# Minibinder mutations against a lytic transglycosylase domain-containing protein

The target is a lytic transglycosylase domain-containing protein from an Alphaproteobacteria bacterium.

Target sequence: MPAKTLLTCLLLAAQTYNVPPVLLAGIYKAEGGRVGQEVANSNGTYDLGPMQINTIWVPVVAKKWGVTSTKARKAVRDDACTNVSVAAWILRNHLSETESLARALSYYHSRTPSYGQQYQMRVIGILRSNGLLKTER

Starting binder sequence: DDDDKLLEKLFDALRLKQKYKDEIKNEEDAEARFQAMKAYLLHPDEFTPEEMESIQKNGPTPEQLEKIKKLLKR

Folding the sequences together gives this model.
Amino acid sequence: MPAKTLLTCLLLAAQTYNVPPVLLAGIYKAEGGRVGQEVANSNGTYDLGPMQINTIWVPVVAKKWGVTSTKARKAVRDDACTNVSVAAWILRNHLSETESLARALSYYHSRTPSYGQQYQMRVIGILRSNGLLKTER
Amino acid sequence: DDDDKLLEKLFDALRLKQKYKDEIKNEEDAEARFQAMKAYLLHPDEFTPEEMESIQKNGPTPEQLEKIKKLLKR
Repeated sequence: MPAKTLLTCLLLAAQTYNVPPVLLAGIYKAEGGRVGQEVANSNGTYDLGPMQINTIWVPVVAKKWGVTSTKARKAVRDDACTNVSVAAWILRNHLSETESLARALSYYHSRTPSYGQQYQMRVIGILRSNGLLKTER
Repeated sequence: DDDDKLLEKLFDALRLKQKYKDEIKNEEDAEARFQAMKAYLLHPDEFTPEEMESIQKNGPTPEQLEKIKKLLKR
């Protein structure tokens, strides 16, 4: 049952933030995160929940919602629909900034070009192997 | 596992949506097709592959809309 709730919220989040649902689904598959998960990074941040949202976003989300960072972090980590909705909002911000699906996907993982490009290639590969890309060279 | 199978059904539905994206007539039609996809994820055994493709190609019929509403428990 958790997957039904999560994937349904993923569709809703994509619609809400006007982002391609295939990108959110690809990120979800690539990240492999779970509700309640915290994964430590070497820089002192954590990646939270199904979409592995970095804690650098927690203060921004807390301000957006008018709540404490502690409450925002817990909601993002522990609530599947909140996690996916925040991921979609993050992706929308990157799409608006870059006007490029590829760069937005890279930025979701890292603004460091080599790390971001590796991530983008991984997600694109997942989408291609599942027949979700129709673009031609 | 069951999560992987459901994700595969989502990928199938998204593939169909992309295949027929140019058939969407208006916002009401787009919303109906979205609700069908949601119903499919919640109740995948209630739809055949042929029915889901027809819904994504042509939009749901009035009978299919009633089925979708009941499955979503509005």

All structures and outcomes here are computed predictions, with no experimental check.

## Round 1: L to I at position 7, L to F at position 41

In the starting binder, L7 rests against target L7, Y28 and K29, and L41 against target L7 and L11. Mutating them to isoleucine and phenylalanine gives a large predicted loss. The binder can no longer be placed reliably. Earlier branching or a bulky ring may fit poorly, but the two effects cannot be separated.

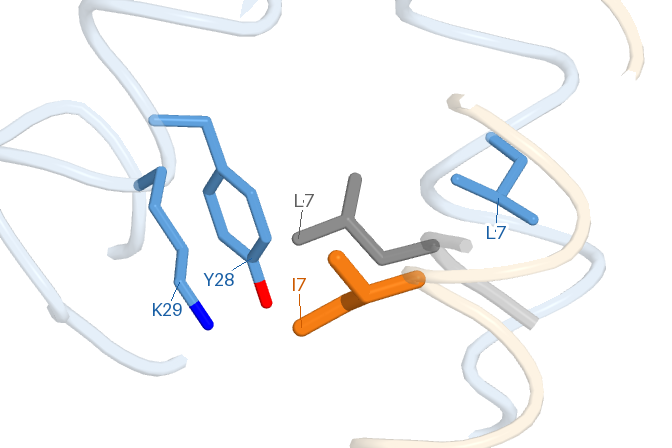
L to I at position 7, with the old side chain gray, the new one orange, and target L7, Y28 and K29 blue. Here and below, any dashes link polar atoms that lie close in one sampled model; the discussion ignores those that don't recur across predictions.

## Round 2: M to I at position 37, L to A at position 42

Binder M37, which contacts target L11, becomes isoleucine, and binder L42, whose backbone hydrogen-bonds to target K4, becomes alanine. The predicted effect is positive, making this the current lead.

I37 only grazes target L11, while A42 keeps the backbone bond, which needs no large side chain. Binder K38 shifts from target T8 to L11, and binder L10 leaves target L7. These contacts do not clearly explain the gain.

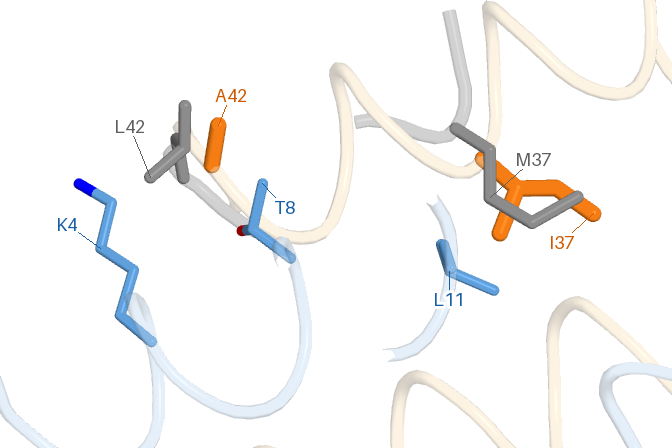
L to A at position 42 and M to I at position 37, with target K4, T8 and L11.

## Round 3: D to N at position 3, E to L at position 31

Asparagine replaces binder D3, which touches target A3, and leucine replaces binder E31, which hydrogen-bonds to target Q15. The predicted effect is neutral, so the current lead stays. N3 still meets target A3, L31 merely brushes target Q15, and binder P44 picks up target K4. The lost hydrogen bond seems dispensable here.

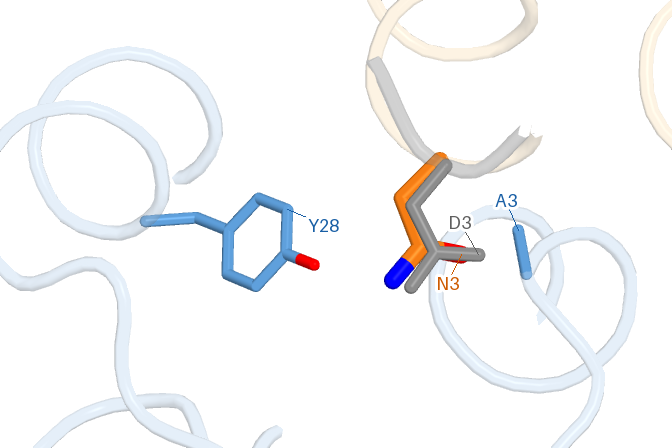
D to N at position 3, with target A3 and Y28.

## Round 4: L to A at position 14, F to L at position 34

Binder L14 in helix 1 covers target P21 and V22, and binder F34 in helix 2 covers target L11 and Q15. Shrinking them to alanine and leucine brings a large predicted loss, with no dependable binding arrangement. Removing hydrophobic bulk from both helices probably leaves the interface underfilled.

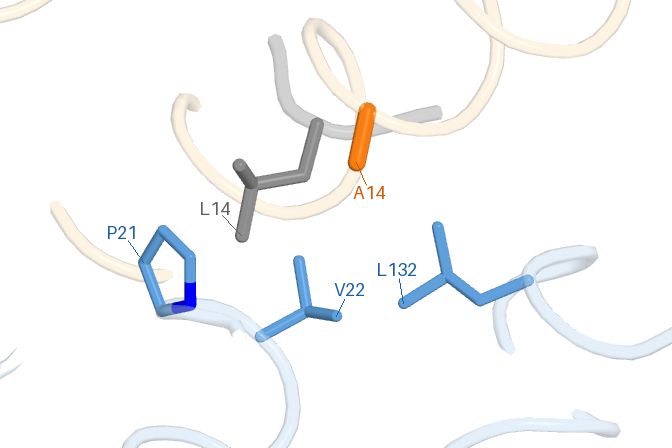
L to A at position 14, with target P21, V22 and L132.

## Round 5: D to E at position 45

Binder D45, a loop residue without lasting target contact, lengthens to glutamate. The prediction is essentially unchanged, and the mutation is not kept. E45 just reaches target K4, probably too lightly for the opposite charges to matter.

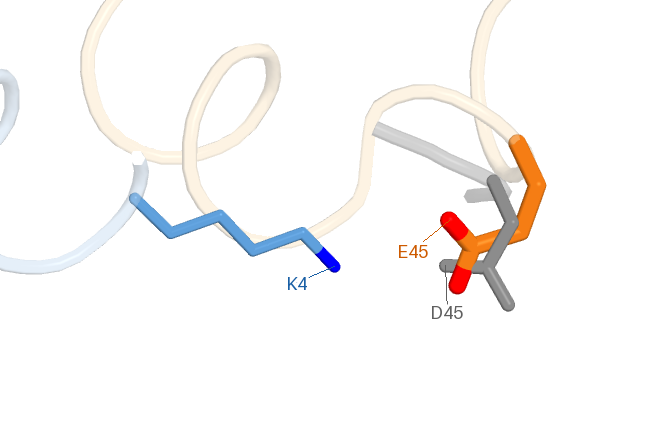
D to E at position 45, with target K4.

## Round 6: K to V at position 38

Valine replaces binder K38, which lies in helix 2 against target L11. The predicted effect is strongly negative. No reliable complex emerges, so contacts cannot show why. A short, branched side chain may fail to replace lysine's reach among this design's neighboring residues.

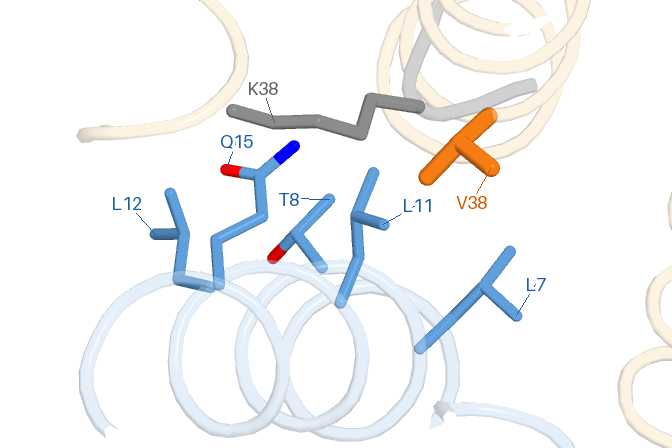
K to V at position 38, with target L7, T8, L11, L12 and Q15.

## Round 7: L to M at position 41

Binder L41, seated against target L7 and L11, becomes methionine. A large predicted gain follows, and this design becomes the current lead.

M41 keeps both partners, while the backbone of binder A42 gains a hydrogen bond to target T8 and binder P44 meets target K4. Methionine is hydrophobic but unbranched and flexible, so it may fit around the target leucines in a way that lets the end of helix 2 settle.

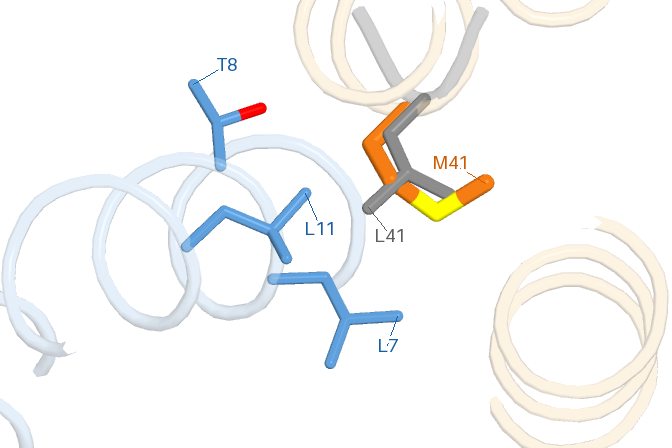
L to M at position 41, with target L7, T8 and L11.

## Round 8: D to V at position 3

Binder D3, touching target A3 from the start of helix 1, changes to valine. The result is a large predicted loss. V3 reaches both target A3 and Y28, but binder A42 loses its bond to target T8. Aspartate often stabilizes a helix's first turn, and valine may give up more there than its extra contact returns.

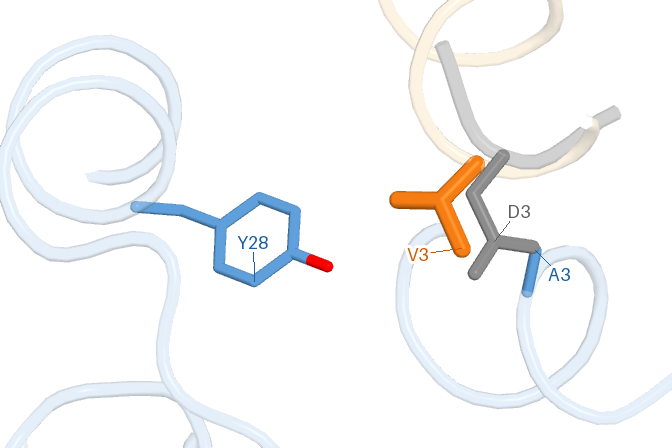
D to V at position 3, with target A3 and Y28.

## Round 9: E to L at position 8, K to V at position 38

Binder E8, with no consistent target contact, becomes leucine. Binder K38, which touches target L11 and now hydrogen-bonds to target Q15, becomes valine. The pair yields a predicted gain, and both enter the current lead.

V38 nestles among target T8, L11 and L12, while binder L8 grazes target N130. Binder D3 and L6 pull away from target A3, and L6 also from target K4. The same valine brings a large loss in round 6, so its value apparently depends on binder M41, L8 or both.

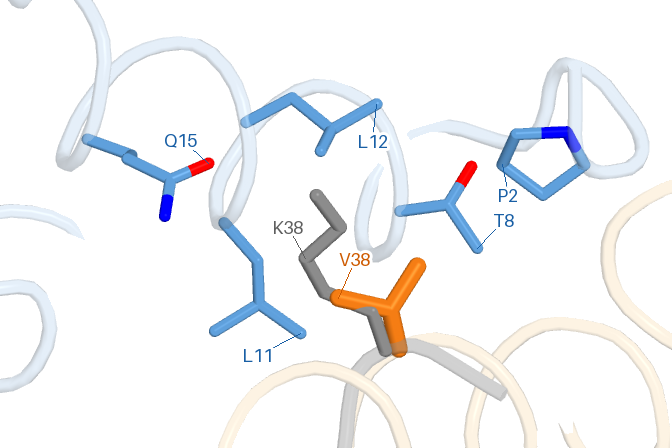
K to V at position 38, with target P2, T8, L11, L12 and Q15.

## Round 10: M to L at position 41, A to L at position 42

Binder M41 contacts target L7 and L11, and binder A42 skims target P2, A3 and T8. Returning both to leucine has a strongly negative predicted effect, leaving the binder's placement uncertain. This agrees with round 7, though the starting design accommodates both leucines, which suggests that the intervening mutations change what fits here.

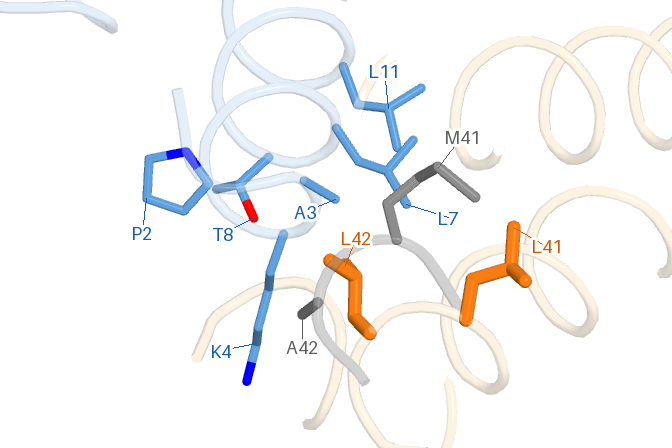
M to L at position 41 and A to L at position 42, with target P2, A3, K4, L7, T8 and L11.

## Round 11: R to N at position 15, M to Y at position 41

Asparagine replaces binder R15, which leans on target G131, and tyrosine replaces binder M41 beside target L7 and L11. The predicted loss is large, and no trustworthy complex forms. A rigid ring may crowd the target leucines, although shortening R15 could also be responsible.

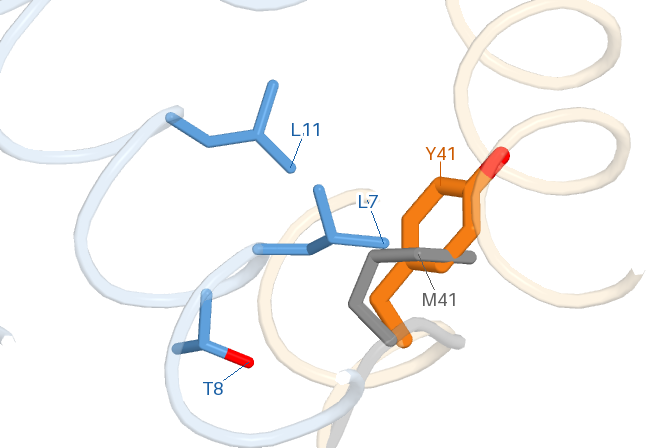
M to Y at position 41, with target L7, T8 and L11.

## Round 12: D to I at position 3, L to I at position 10

Binder D3 now only brushes target Y28, while binder L10 lies across target L7 and L11. With isoleucine at both positions, the predicted effect is strongly negative.

I3 contacts target A3 and Y28, and binder L6 and P44 add contacts near the target's N terminus. However, I10 keeps only target L11, and binder V38 loses target T8. Poorer central packing may be the cause, or I3 may share valine's drawback from round 8.

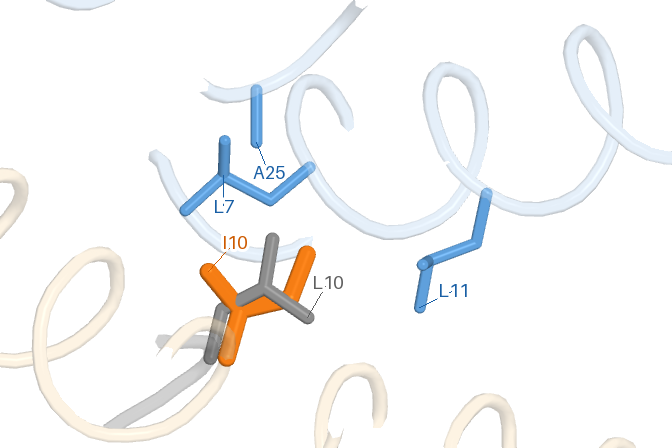
L to I at position 10, with target L7, L11 and A25.

## Round 13: V to Q at position 38, M to Y at position 41

Binder V38, against target T8, L11 and L12, becomes glutamine, and binder M41, against target L7 and L11, becomes tyrosine. Together they cause a large predicted loss, with no well-defined placement. Tyrosine is again a suspect, but a polar amide may also suit this largely hydrophobic patch poorly.

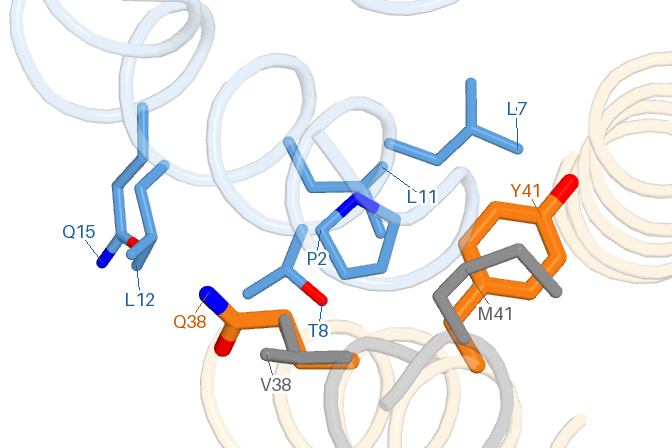
M to Y at position 41 and V to Q at position 38, with target P2, L7, T8, L11, L12 and Q15.

## Round 14: L to A at position 6, V to I at position 38

Alanine replaces binder L6, which contacts target L7, and isoleucine replaces binder V38 beside target T8, L11 and L12. The predicted effect is negative.

A6 only skims target A3 and L7, and I38 keeps target L11 and L12 but not T8. Binder F11 loses target I126, although binder F34 gains target P21 and binder R15 hydrogen-bonds to the backbone of target N130. Looser packing at either mutated position could outweigh those additions.

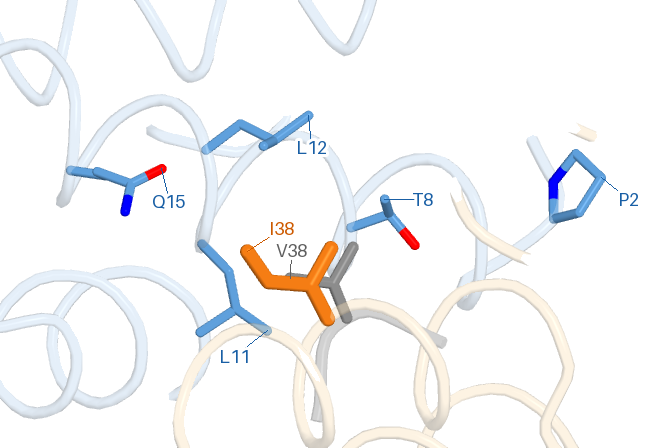
V to I at position 38, with target P2, T8, L11, L12 and Q15.

## Round 15: L to F at position 14, F to L at position 34

Binder L14, on target P21 and V22, trades side chains with binder F34, on target L11 and Q15. The swap produces a large predicted loss. F14 keeps the old partners and adds target L11, but L34 retains just a faint touch on target Q15. As in round 4, the ring may be needed at position 34, though neither round isolates it.

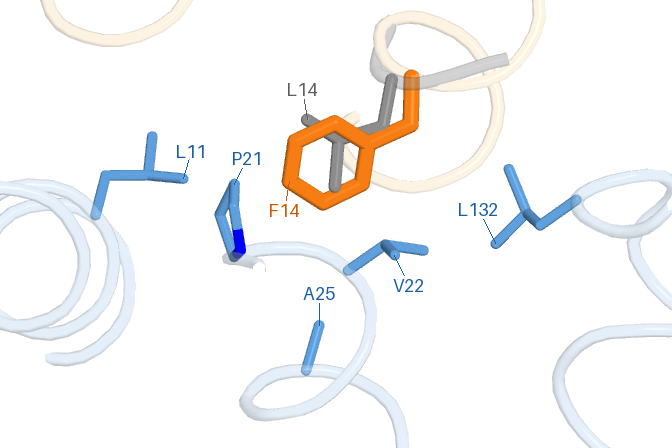
L to F at position 14, with target L11, P21, V22, A25 and L132.

## Round 16: E to P at position 27

Binder E27 in helix 2, which has no persistent target contact, becomes proline. There is no appreciable predicted gain or loss, and the current lead stands. P27 also stays clear of the target. Proline is probably tolerated because it falls near the start of the helix.

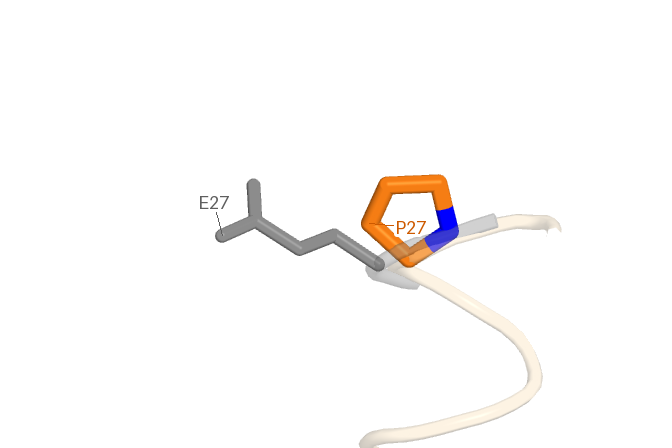
E to P at position 27, with no target residue close enough to draw.

## Round 17: F to H at position 11

Histidine replaces binder F11, which sits among target A25, I126, N130 and L132. The predicted effect is strongly negative, and the binder has no reliable position on the target. This mostly hydrophobic site probably disfavors a smaller, polar ring that must shed water to enter.

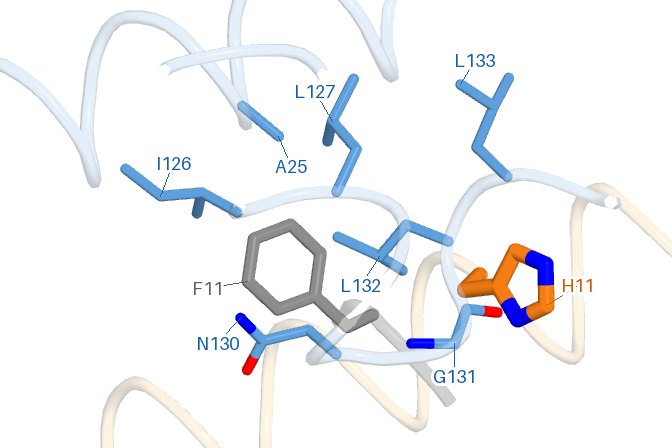
F to H at position 11, with target A25, I126, L127, N130, G131, L132 and L133.

## The final design

The best design comes from round 9 and shows a large predicted gain over the start. It carries E to L at position 8, M to I at position 37, K to V at position 38, L to M at position 41 and L to A at position 42.

Final binder sequence: DDDDKLLLKLFDALRLKQKYKDEIKNEEDAEARFQAIVAYMAHPDEFTPEEMESIQKNGPTPEQLEKIKKLLKR

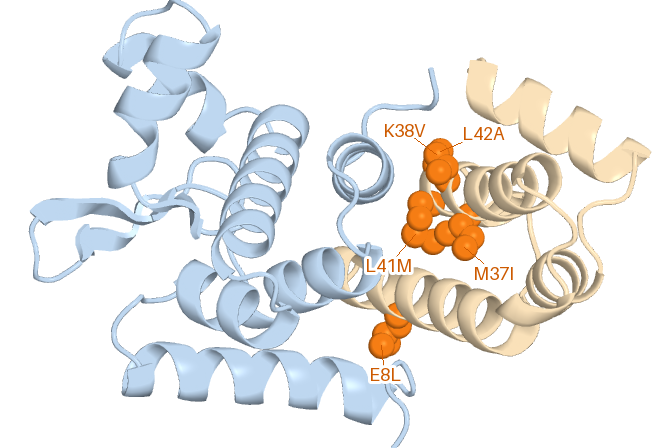
The final complex, with the target pale blue, the binder pale orange and side chains that differ from the start as orange spheres.

## What this target wants from a binder

The predictions favor a hydrophobic face formed by two binder helices. On helix 1, binder L6, L7 and L10 gather around target L7, and binder L14 covers target P21 and V22. Position 11 favors a nonpolar ring against target A25, I126, N130 and L132.

On helix 2, the clearest preference is flexible methionine at position 41, against target L7 and L11. Phenylalanine appears to suit position 34, and compact valine suits position 38 in the company of binder M41 and L8. At the edges, binder R15 touches target G131, binder E31 makes an apparently optional hydrogen bond to target Q15, and binder L72, never mutated, bonds backbone to backbone with target M1.

The predictions disfavor histidine at position 11 and branched hydrophobic residues at position 3. On evidence from paired mutations only, they also discourage aromatic rings at position 41, isoleucine at positions 7 and 10, and smaller side chains at positions 6, 14 and 34. Overall, they favor side chains that fit their neighbors over those that simply add contacts.